A tryptophan on a target helix sits in a site where nonpolar side chains mingle with charged ones. The target is RNA polymerase subunit sigma-70 from Megasphaera, and the binder is a nanobody. All structures and binding outcomes here are computed rather than measured.

Target sequence: MDIVTCHMVDARKFLLTIREQHYELEELKYERYLEENGLCIKVSNPARACISTGGSNDLSNIPVHIEQFMEQIVREEATLYQMRSQGKELISMLPDARGRAILKYYYIDFLTWEQVAMRIHLSPSRTFSSHRLALDELNQIIRTAWQQRLLDTLKIYCRKKDSSKQELRL

Starting nanobody: EVQLVESGGGLVQPGGSLTLSCAASGFTLGIYVMAWYRQAPGKKRELVAYIPIFGDPEYMKSVKGRFTISRDNAKNSVYLQMNSLRAEDTAVYYCAAFRLKSELDYWGQGTLVTVSS

The two are predicted to dock like this:
């Protein structure tokens, strides 16, 4: 039986990706708002994002570019929904209630660190240290849970079979 | 509709190369652990390689150094580059997607790879 390292999920990277997806989606929605209202003057890539007609808008036959924004927004909202759902499932595995609250407020509810610190009644310094401790504990829990799932579902043994001491080394 | 569709299988000579593709629809592949399995005639389905959500891919010993799994989130696809193919690599190859919690595991229908002179 092959023995492999069980590095299935980095909780910090996954949770940060949820926040990144949220802000990318908000930017896309703002670009659509500008395009729909003829207010876009953005000149970055691509060639032209929109055309403004001044104060009066007769925009029957809105450009294909606007339709592409709508389609992309729908896809990105579905992606964010799935990511937040998985993020909540991961966070729920953490037994420490303060740790769960910190991770939920910051990564799922998109609060600022100041707002998180107020909600949990800690100094900023203690909020940051509690956050790091929560992530470290969550990563341990996730690694252990994936070891079991790899054994039961994927038929992977995570190096325990060659040692009665049950140490994981590669 | 949730679907994984494998492609790229075929007949290849020993020592040859082949790239398998797996396209996902109806879900975001990048938030799943993706794996390739294979099943030779008369044998149990076995894991070939997997790629975690984040981190380095892992391979079974018999294919390490010859096969490479990769993910392209923009195309919602995962790939298996197979090099230095051998007769014992002949099998139906399956793409699979796994989450940590729950039973929403997705499997493709498989693509046949035959390594033969």
């Amino acid at each position: 039986m092959d023995i492999v390292t069980c590095h299935m999920v980095d909780a910090r990277k996954f949770l940060l990706t949820i926040r990144e997806q949220h802000y990318e989606l908000e930017e896309l929605k703002y670009e659509r708002y500008l395009e729909e209202n003829g207010l876009c003057i953005k000149v970055s890539n691509p060639a032209r994002a929109c055309i403004s007609t001044g104060g009066s808008n007769d925009l029957s036959n809105i450009p294909v570019h606007i339709e592409q924004f709508m389609e992309q927004i729908v896809r990105e909202e579905a992606t964010l929904y799935q990511m937040r759902s998985q993020g909540k499932e991961l966070i729920s595995m953490l037994p420490d209630a303060r740790g769960r609250a910190i991770l939920k407020y910051y990564y799922i509810d998109f609060l600022t660190w100041e707002q998180v610190a107020m909600r949990i009644h800690l100094s900023p310094s203690r909020t940051f240290s509690s956050h790091r401790l929560a992530l470290d504990e969550l990563n341990q829990i996730i690694r252990t849970a994936w070891q079991q799932r790899l054994l039961d579902t994927l038929k992977i043994y995570c190096r325990k079979k060659d040692s009665s001491k049950q140490e994981l080394r590669l | 509709e949730v679907q994984l569709v494998e492609s790229g299988g075929g007949l290849v000579q020993p020592g040859g190369s082949l790239t398998l593709s797996c396209a996902a629809s109806g879900f975001t592949l990048g938030i799943y652990v993706m794996a390739w399995y294979r099943q030779a005639p008369g044998k149990k389905r076995e894991l070939v390689a997997y790629i975690p959500i984040f981190g380095d891919p892992e391979y079974m010993k018999s294919v390490k150094g010859r096969f490479t799994i990769s993910r392209d989130n923009a195309k919602n696809s995962v790939y298996l580059q197979m090099n230095s193919l051998r007769a014992e690599d002949t099998a139906v190859y399956y793409c699979a997607a796994f989450r940590l919690k729950s039973e929403l595991d997705y499997w493709g229908q498989g693509t046949l790879v035959t390594v033969s002179s």

Numbering runs sequentially along each chain, not by an antibody scheme. Substitutions are always in the binder, and the residues they touch belong to the target. The baseline is the best design so far, initially the starting nanobody.

Problem: Binder E58 grazes target V4 and T5, while R99 in CDR3 forms a salt bridge with E89 and a backbone hydrogen bond to R149. Which way does predicted binding move with E58K and R99D?

Solution: Sharply downward, with no reliable pose. Aspartate probably repels target E89, though E58K may contribute.

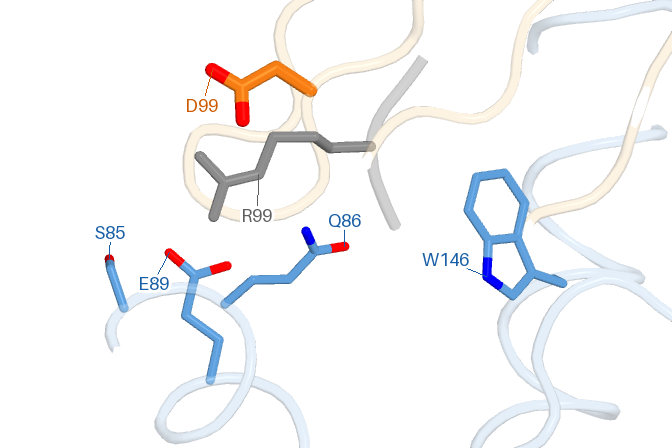
R99D is overlaid on the baseline pose near target E89, with the old side chain gray, the new one orange and target residues blue. These views use one predicted model apiece and draw its polar contacts as dashes; the discussion ignores those that don't recur across predictions.

Problem: Assume P52N and L100I are introduced where P52 rests against target M8 and L100 against M93, A145 and W146. Is binding predicted to drop?

Solution: No, it is predicted to stay about level, and the baseline stands. In a shifted pose, N52 only brushes H7 and M8, while I100 keeps leucine's partners and adds a backbone hydrogen bond to R149. This nonpolar patch apparently accepts either isomer.

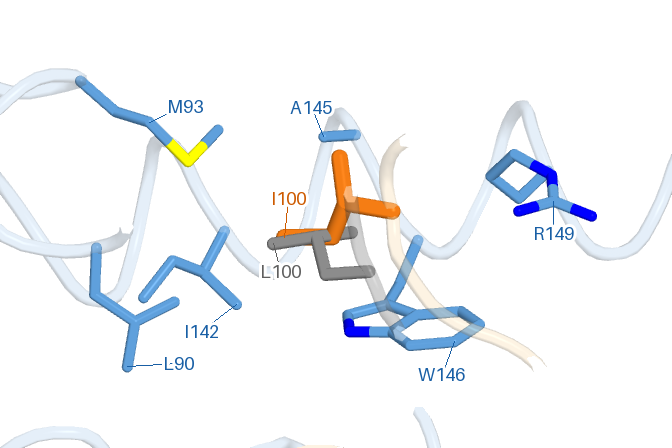
L100I is shown among target M93, A145, W146 and R149.

Problem: Binder E58 skims target V4 and T5, and D105 in CDR3 forms a salt bridge with R149. Should the E58D, D105K design bind worse than the baseline?

Solution: Yes, it is predicted to bind far worse, and no dependable pose emerges. Lysine facing arginine likely turns attraction into repulsion, though E58D may also play a part.

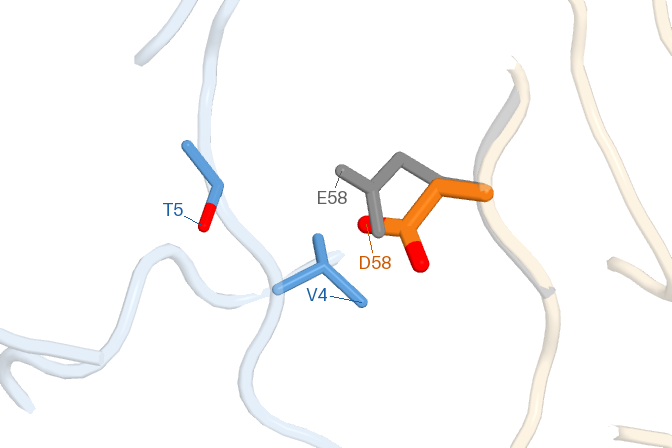
E58D is overlaid on the baseline pose beside target V4 and T5.

Problem: In CDR1, I31 lies against target F14, Q82 and M83, its backbone bonded to Q86. Binder D105 pairs with R149. Where do I31S and D105W take predicted binding?

Solution: Far downward, leaving the pose uncertain. Serine offers little nonpolar surface and tryptophan cannot form the salt bridge, so either could be responsible.

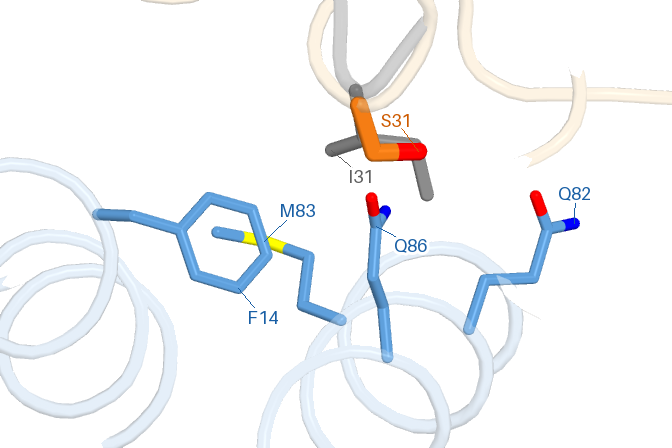
I31S is overlaid on the baseline pose near target F14, Q82 and M83.

Problem: Suppose I31V shortens the side chain touching target F14, Q82 and M83, and E58G removes the one grazing V4 and T5. Is binding expected to fall?

Solution: No, it is expected to hold roughly steady, and neither substitution is kept. V31 retains only M83, and G58 has no lasting contact. A smaller nonpolar residue seems adequate at position 31.

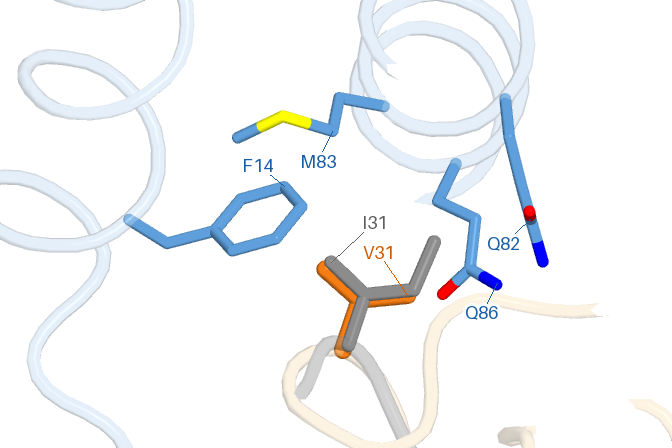
I31V is shown with target F14, Q82, M83 and Q86.

Problem: G55 in CDR2 has no stable partner, and F98 in CDR3 leans on target L154. Should a design with G55I and F98L bind worse?

Solution: No, it is predicted to bind far better and becomes the baseline. I55 lies along target H7, M8, V9 and D10, L98 meets W146, and binder F54 gains T17. Isoleucine plausibly covers an exposed stretch of loop, though the two substitutions' contributions cannot be separated.

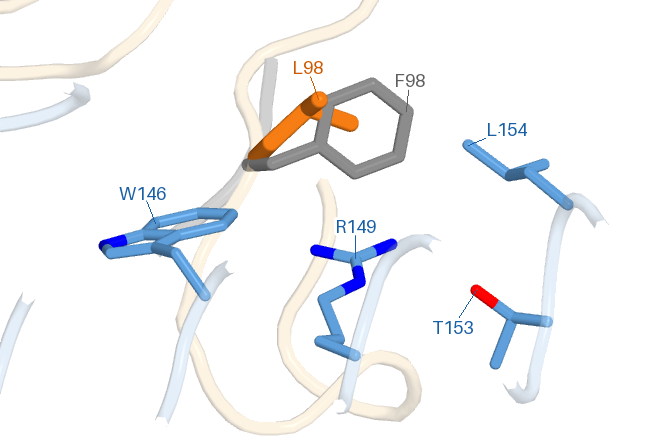
F98L is shown near target W146 and L154.

Problem: Binder F54 now touches target K13, F14 and T17 on a helix, while I55 covers the H7 to D10 loop. How does predicted binding respond to F54R and I55F?

Solution: It falls steeply. The pose shifts, with R54 touching K13 and hydrogen bonding to T17 but losing F14, and F55 losing M8 and V9. Poorer nonpolar contact is the likely cost.

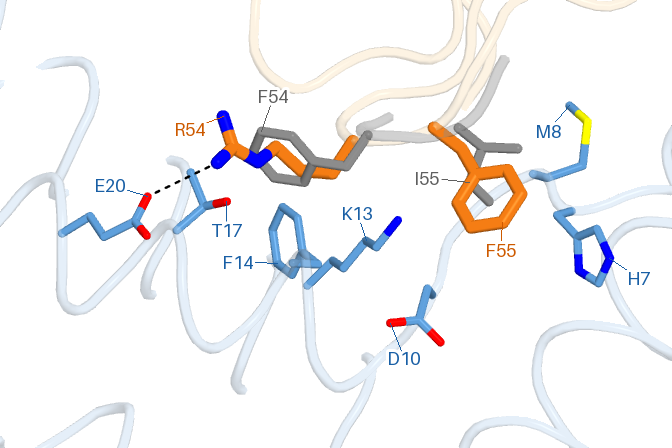
F54R and I55F are shown with target H7, M8, D10, K13, F14 and T17.

Problem: Assume I55R and L98D replace the residues against the target's H7 to D10 loop and W146, respectively. Is binding predicted to drop?

Solution: Yes, a large drop is predicted, with no credible pose. Burying charges against nonpolar surfaces probably costs too much lost hydration.

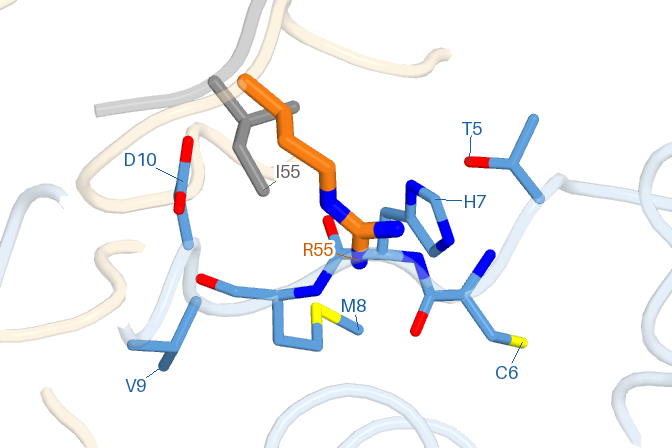
I55R is overlaid on the baseline pose along target H7, M8, V9 and D10.

Problem: Binder F54 contacts target K13, F14 and T17, and L100 nestles among M93, A145 and W146. Should F54V with L100Y weaken binding?

Solution: Yes, predicted binding is much weaker, and the pose is unresolved. Valine may be too short for its site, or tyrosine too bulky for its own.

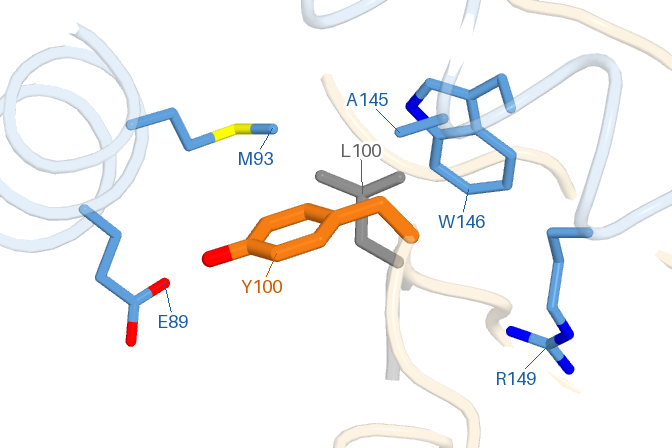
L100Y is shown among target M93, A145 and W146.

Problem: In this baseline, E58 touches target V4 and hydrogen bonds to T5, while R99 pairs with E89. Which way does predicted binding go with E58D and R99G?

Solution: Steeply downward. The pose shifts, D58 loses contact, and G99 keeps only the backbone bond to R149. The shorter acid's reach and the missing salt bridge may both matter.

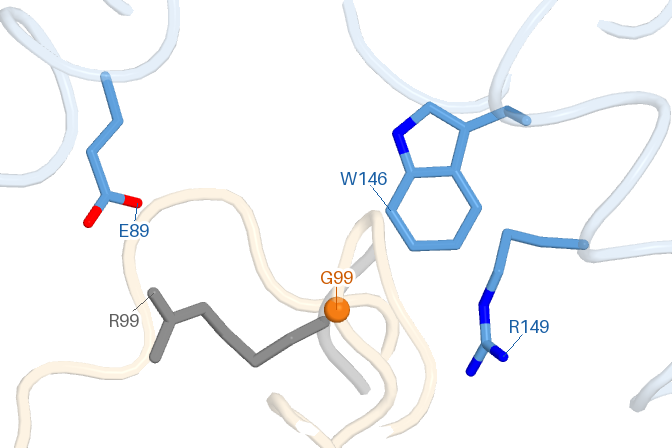
R99G is shown with target E89, W146 and R149.

Problem: Suppose F54M and Y59H are made in CDR2, where F54 meets target K13, F14 and T17 and Y59 brushes V4. Is binding expected to fall?

Solution: Yes, it is expected to fall a long way. In a shifted pose, H59 reaches H7, but M54 finds no steady partner. Flexible methionine may be a poor replacement for a flat ring, but Y59H cannot be ruled out.

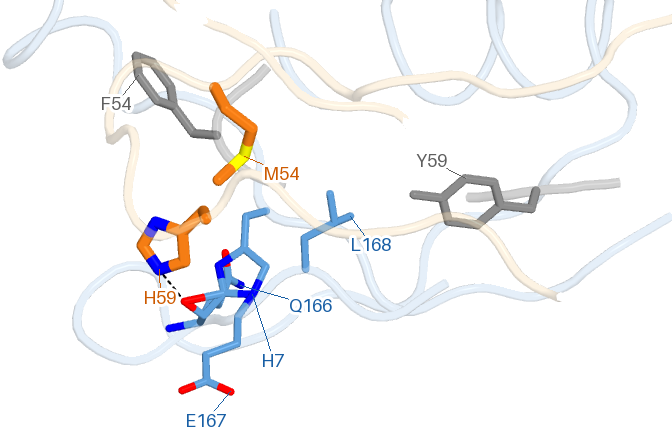
F54M and Y59H are shown near target H7, Q166, E167 and L168, with the old binder overlaid on the new pose.

Problem: Binder I31 sits against target Q82 and M83, and E58 engages V4 and T5. Should the I31R, E58A design bind worse than the baseline?

Solution: Yes, far worse by prediction, without a trustworthy pose. Arginine may fit poorly beside target M83, and alanine cannot keep the side-chain hydrogen bonds to T5.

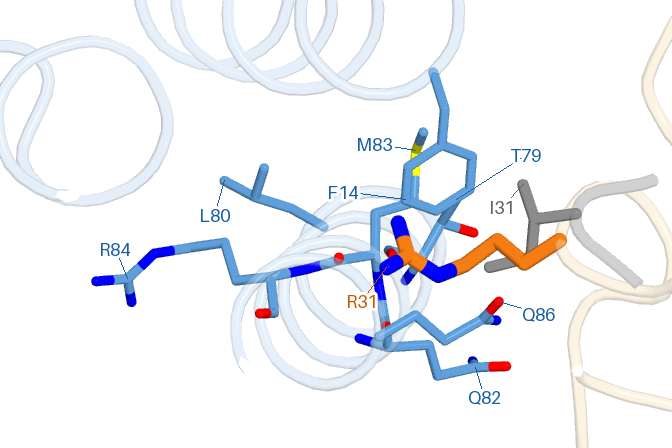
I31R is overlaid on the baseline pose near target F14, Q82 and M83.

Problem: Y32 in CDR1 skims target Q82 and Q86. I53 in CDR2 touches V9 and F14 and bonds backbone to backbone with M8. Where does predicted binding move with Y32F and I53Q?

Solution: Upward, making this the baseline. F32 only grazes Q86, and Q53 only grazes F14, so their own contacts do not explain the gain. It may come from CDR1 resettling, as binder T28 leaves T79 and bonds to Q86, and I31 settles against F14 and Q86.

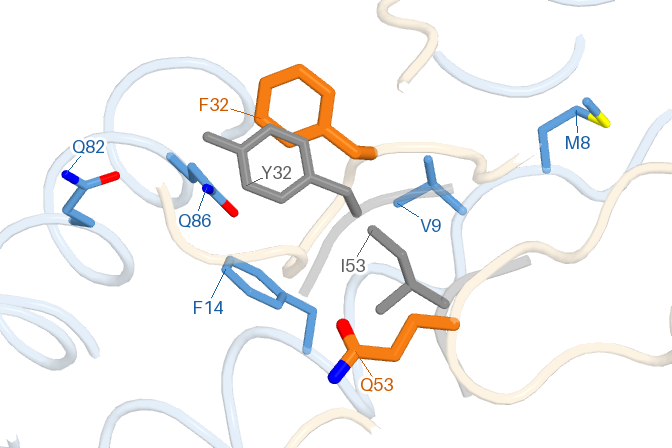
I53Q and Y32F are shown with target M8, V9, F14, Q82 and Q86.

Problem: Assume L29N and I31L are introduced where L29 brushes target Q86 and I31 contacts F14, Q86 and L90. Is binding predicted to drop?

Solution: Yes, it is predicted to drop sharply. N29 skims S85 and E89, L31 trades F14 for E89, and the shifted pose takes binder V33 and Y50 off target M8. Side-chain branching at position 31 may matter, though L29N could share the blame.

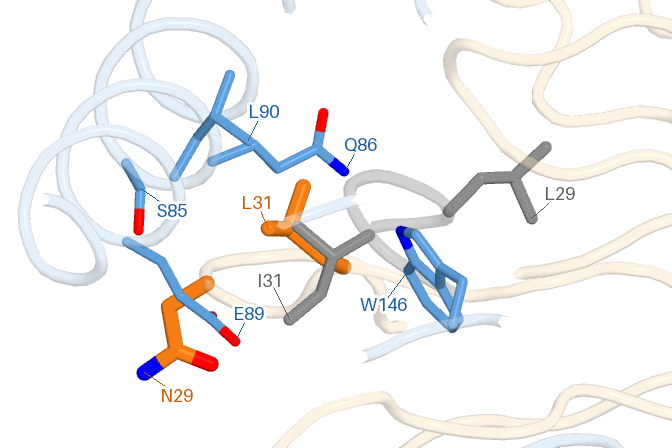
I31L and L29N are shown near target S85, Q86, E89 and L90, with the old binder overlaid on the new pose.

Problem: Binder I55 covers target H7, M8 and V9, and R99 pairs with E89. Should I55D with R99G bind worse?

Solution: Yes, it is predicted to be far worse. D55 hydrogen bonds to H7 but abandons M8 and V9, and G99 keeps just the backbone bond to R149. Lost nonpolar contact probably compounds the lost salt bridge.

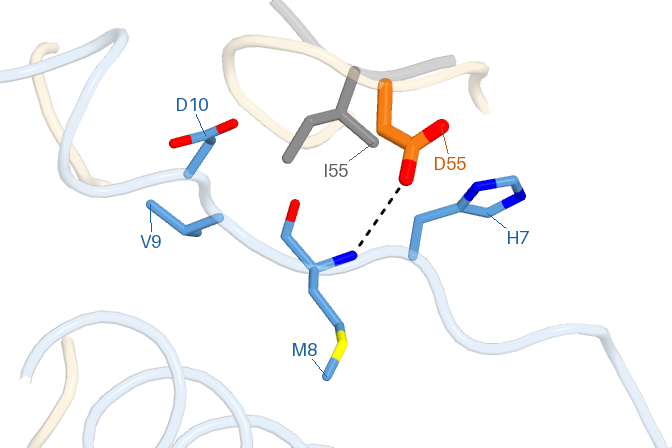
I55D is shown beside target H7, M8, V9 and D10.

Problem: In CDR1, I31 meets target F14, Q86 and L90, while V33 rests against M8 and W146. Which direction does predicted binding take with I31K and V33Q?

Solution: Far downward, and no convincing pose is found. A charge and a polar amide probably suit these largely nonpolar surroundings poorly.

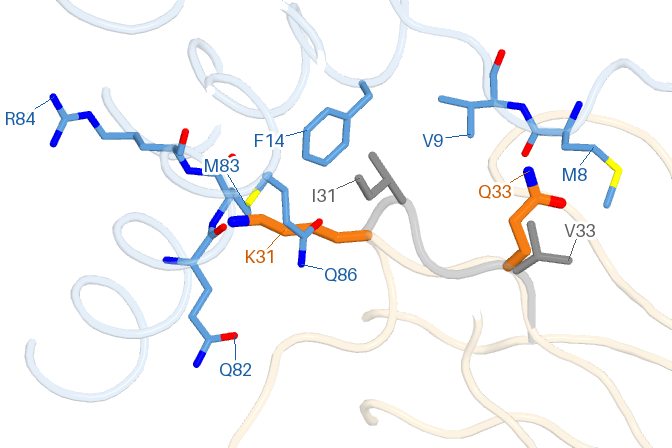
I31K and V33Q are overlaid on the baseline pose near target M8, F14, M83 and Q86.

Problem: Assume I55G and R99N are introduced where I55 lies on target H7, M8 and V9 and R99 pairs with E89. Is binding predicted to drop?

Solution: Yes, it is predicted to drop. G55 makes no lasting contact, and N99 retains only the backbone bond to R149. Neither residue appears able to replace the side-chain interactions given up.

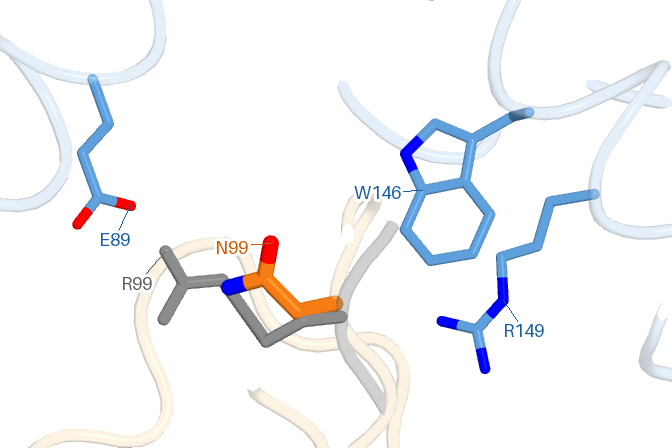
R99N is shown with target E89, W146 and R149.

The best design overall carries Y32F, I53Q, G55I and F98L. It is predicted to bind far better than the starting nanobody, with moderate confidence in the modelled interface.

Final nanobody: EVQLVESGGGLVQPGGSLTLSCAASGFTLGIFVMAWYRQAPGKKRELVAYIPQFIDPEYMKSVKGRFTISRDNAKNSVYLQMNSLRAEDTAVYYCAALRLKSELDYWGQGTLVTVSS

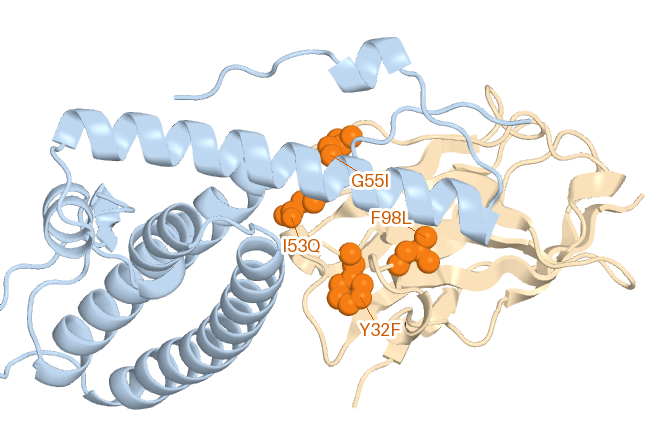
The whole final complex is shown with the target pale blue, the binder pale orange and the side chains that differ from the start as orange spheres.

Against this target, the predictions favor well-fitted nonpolar side chains supported by two salt bridges. In CDR1, they favor isoleucine or valine at position 31, and V33 against target M8 and W146. In CDR2, they favor the F54 ring against target K13 and T17, I55 along H7 to V9, and E58 reaching T5. In CDR3, they favor leucine or isoleucine at position 100 against target M93, A145 and W146, with binder R99 and D105 paired to target E89 and R149, respectively.

Because substitutions come in pairs, lessons about single positions remain inferences. With that caution, the predictions argue against charged or polar residues at these nonpolar contacts, aromatic rings at positions 55 and 100, removing the ring at position 54, and breaking either salt bridge.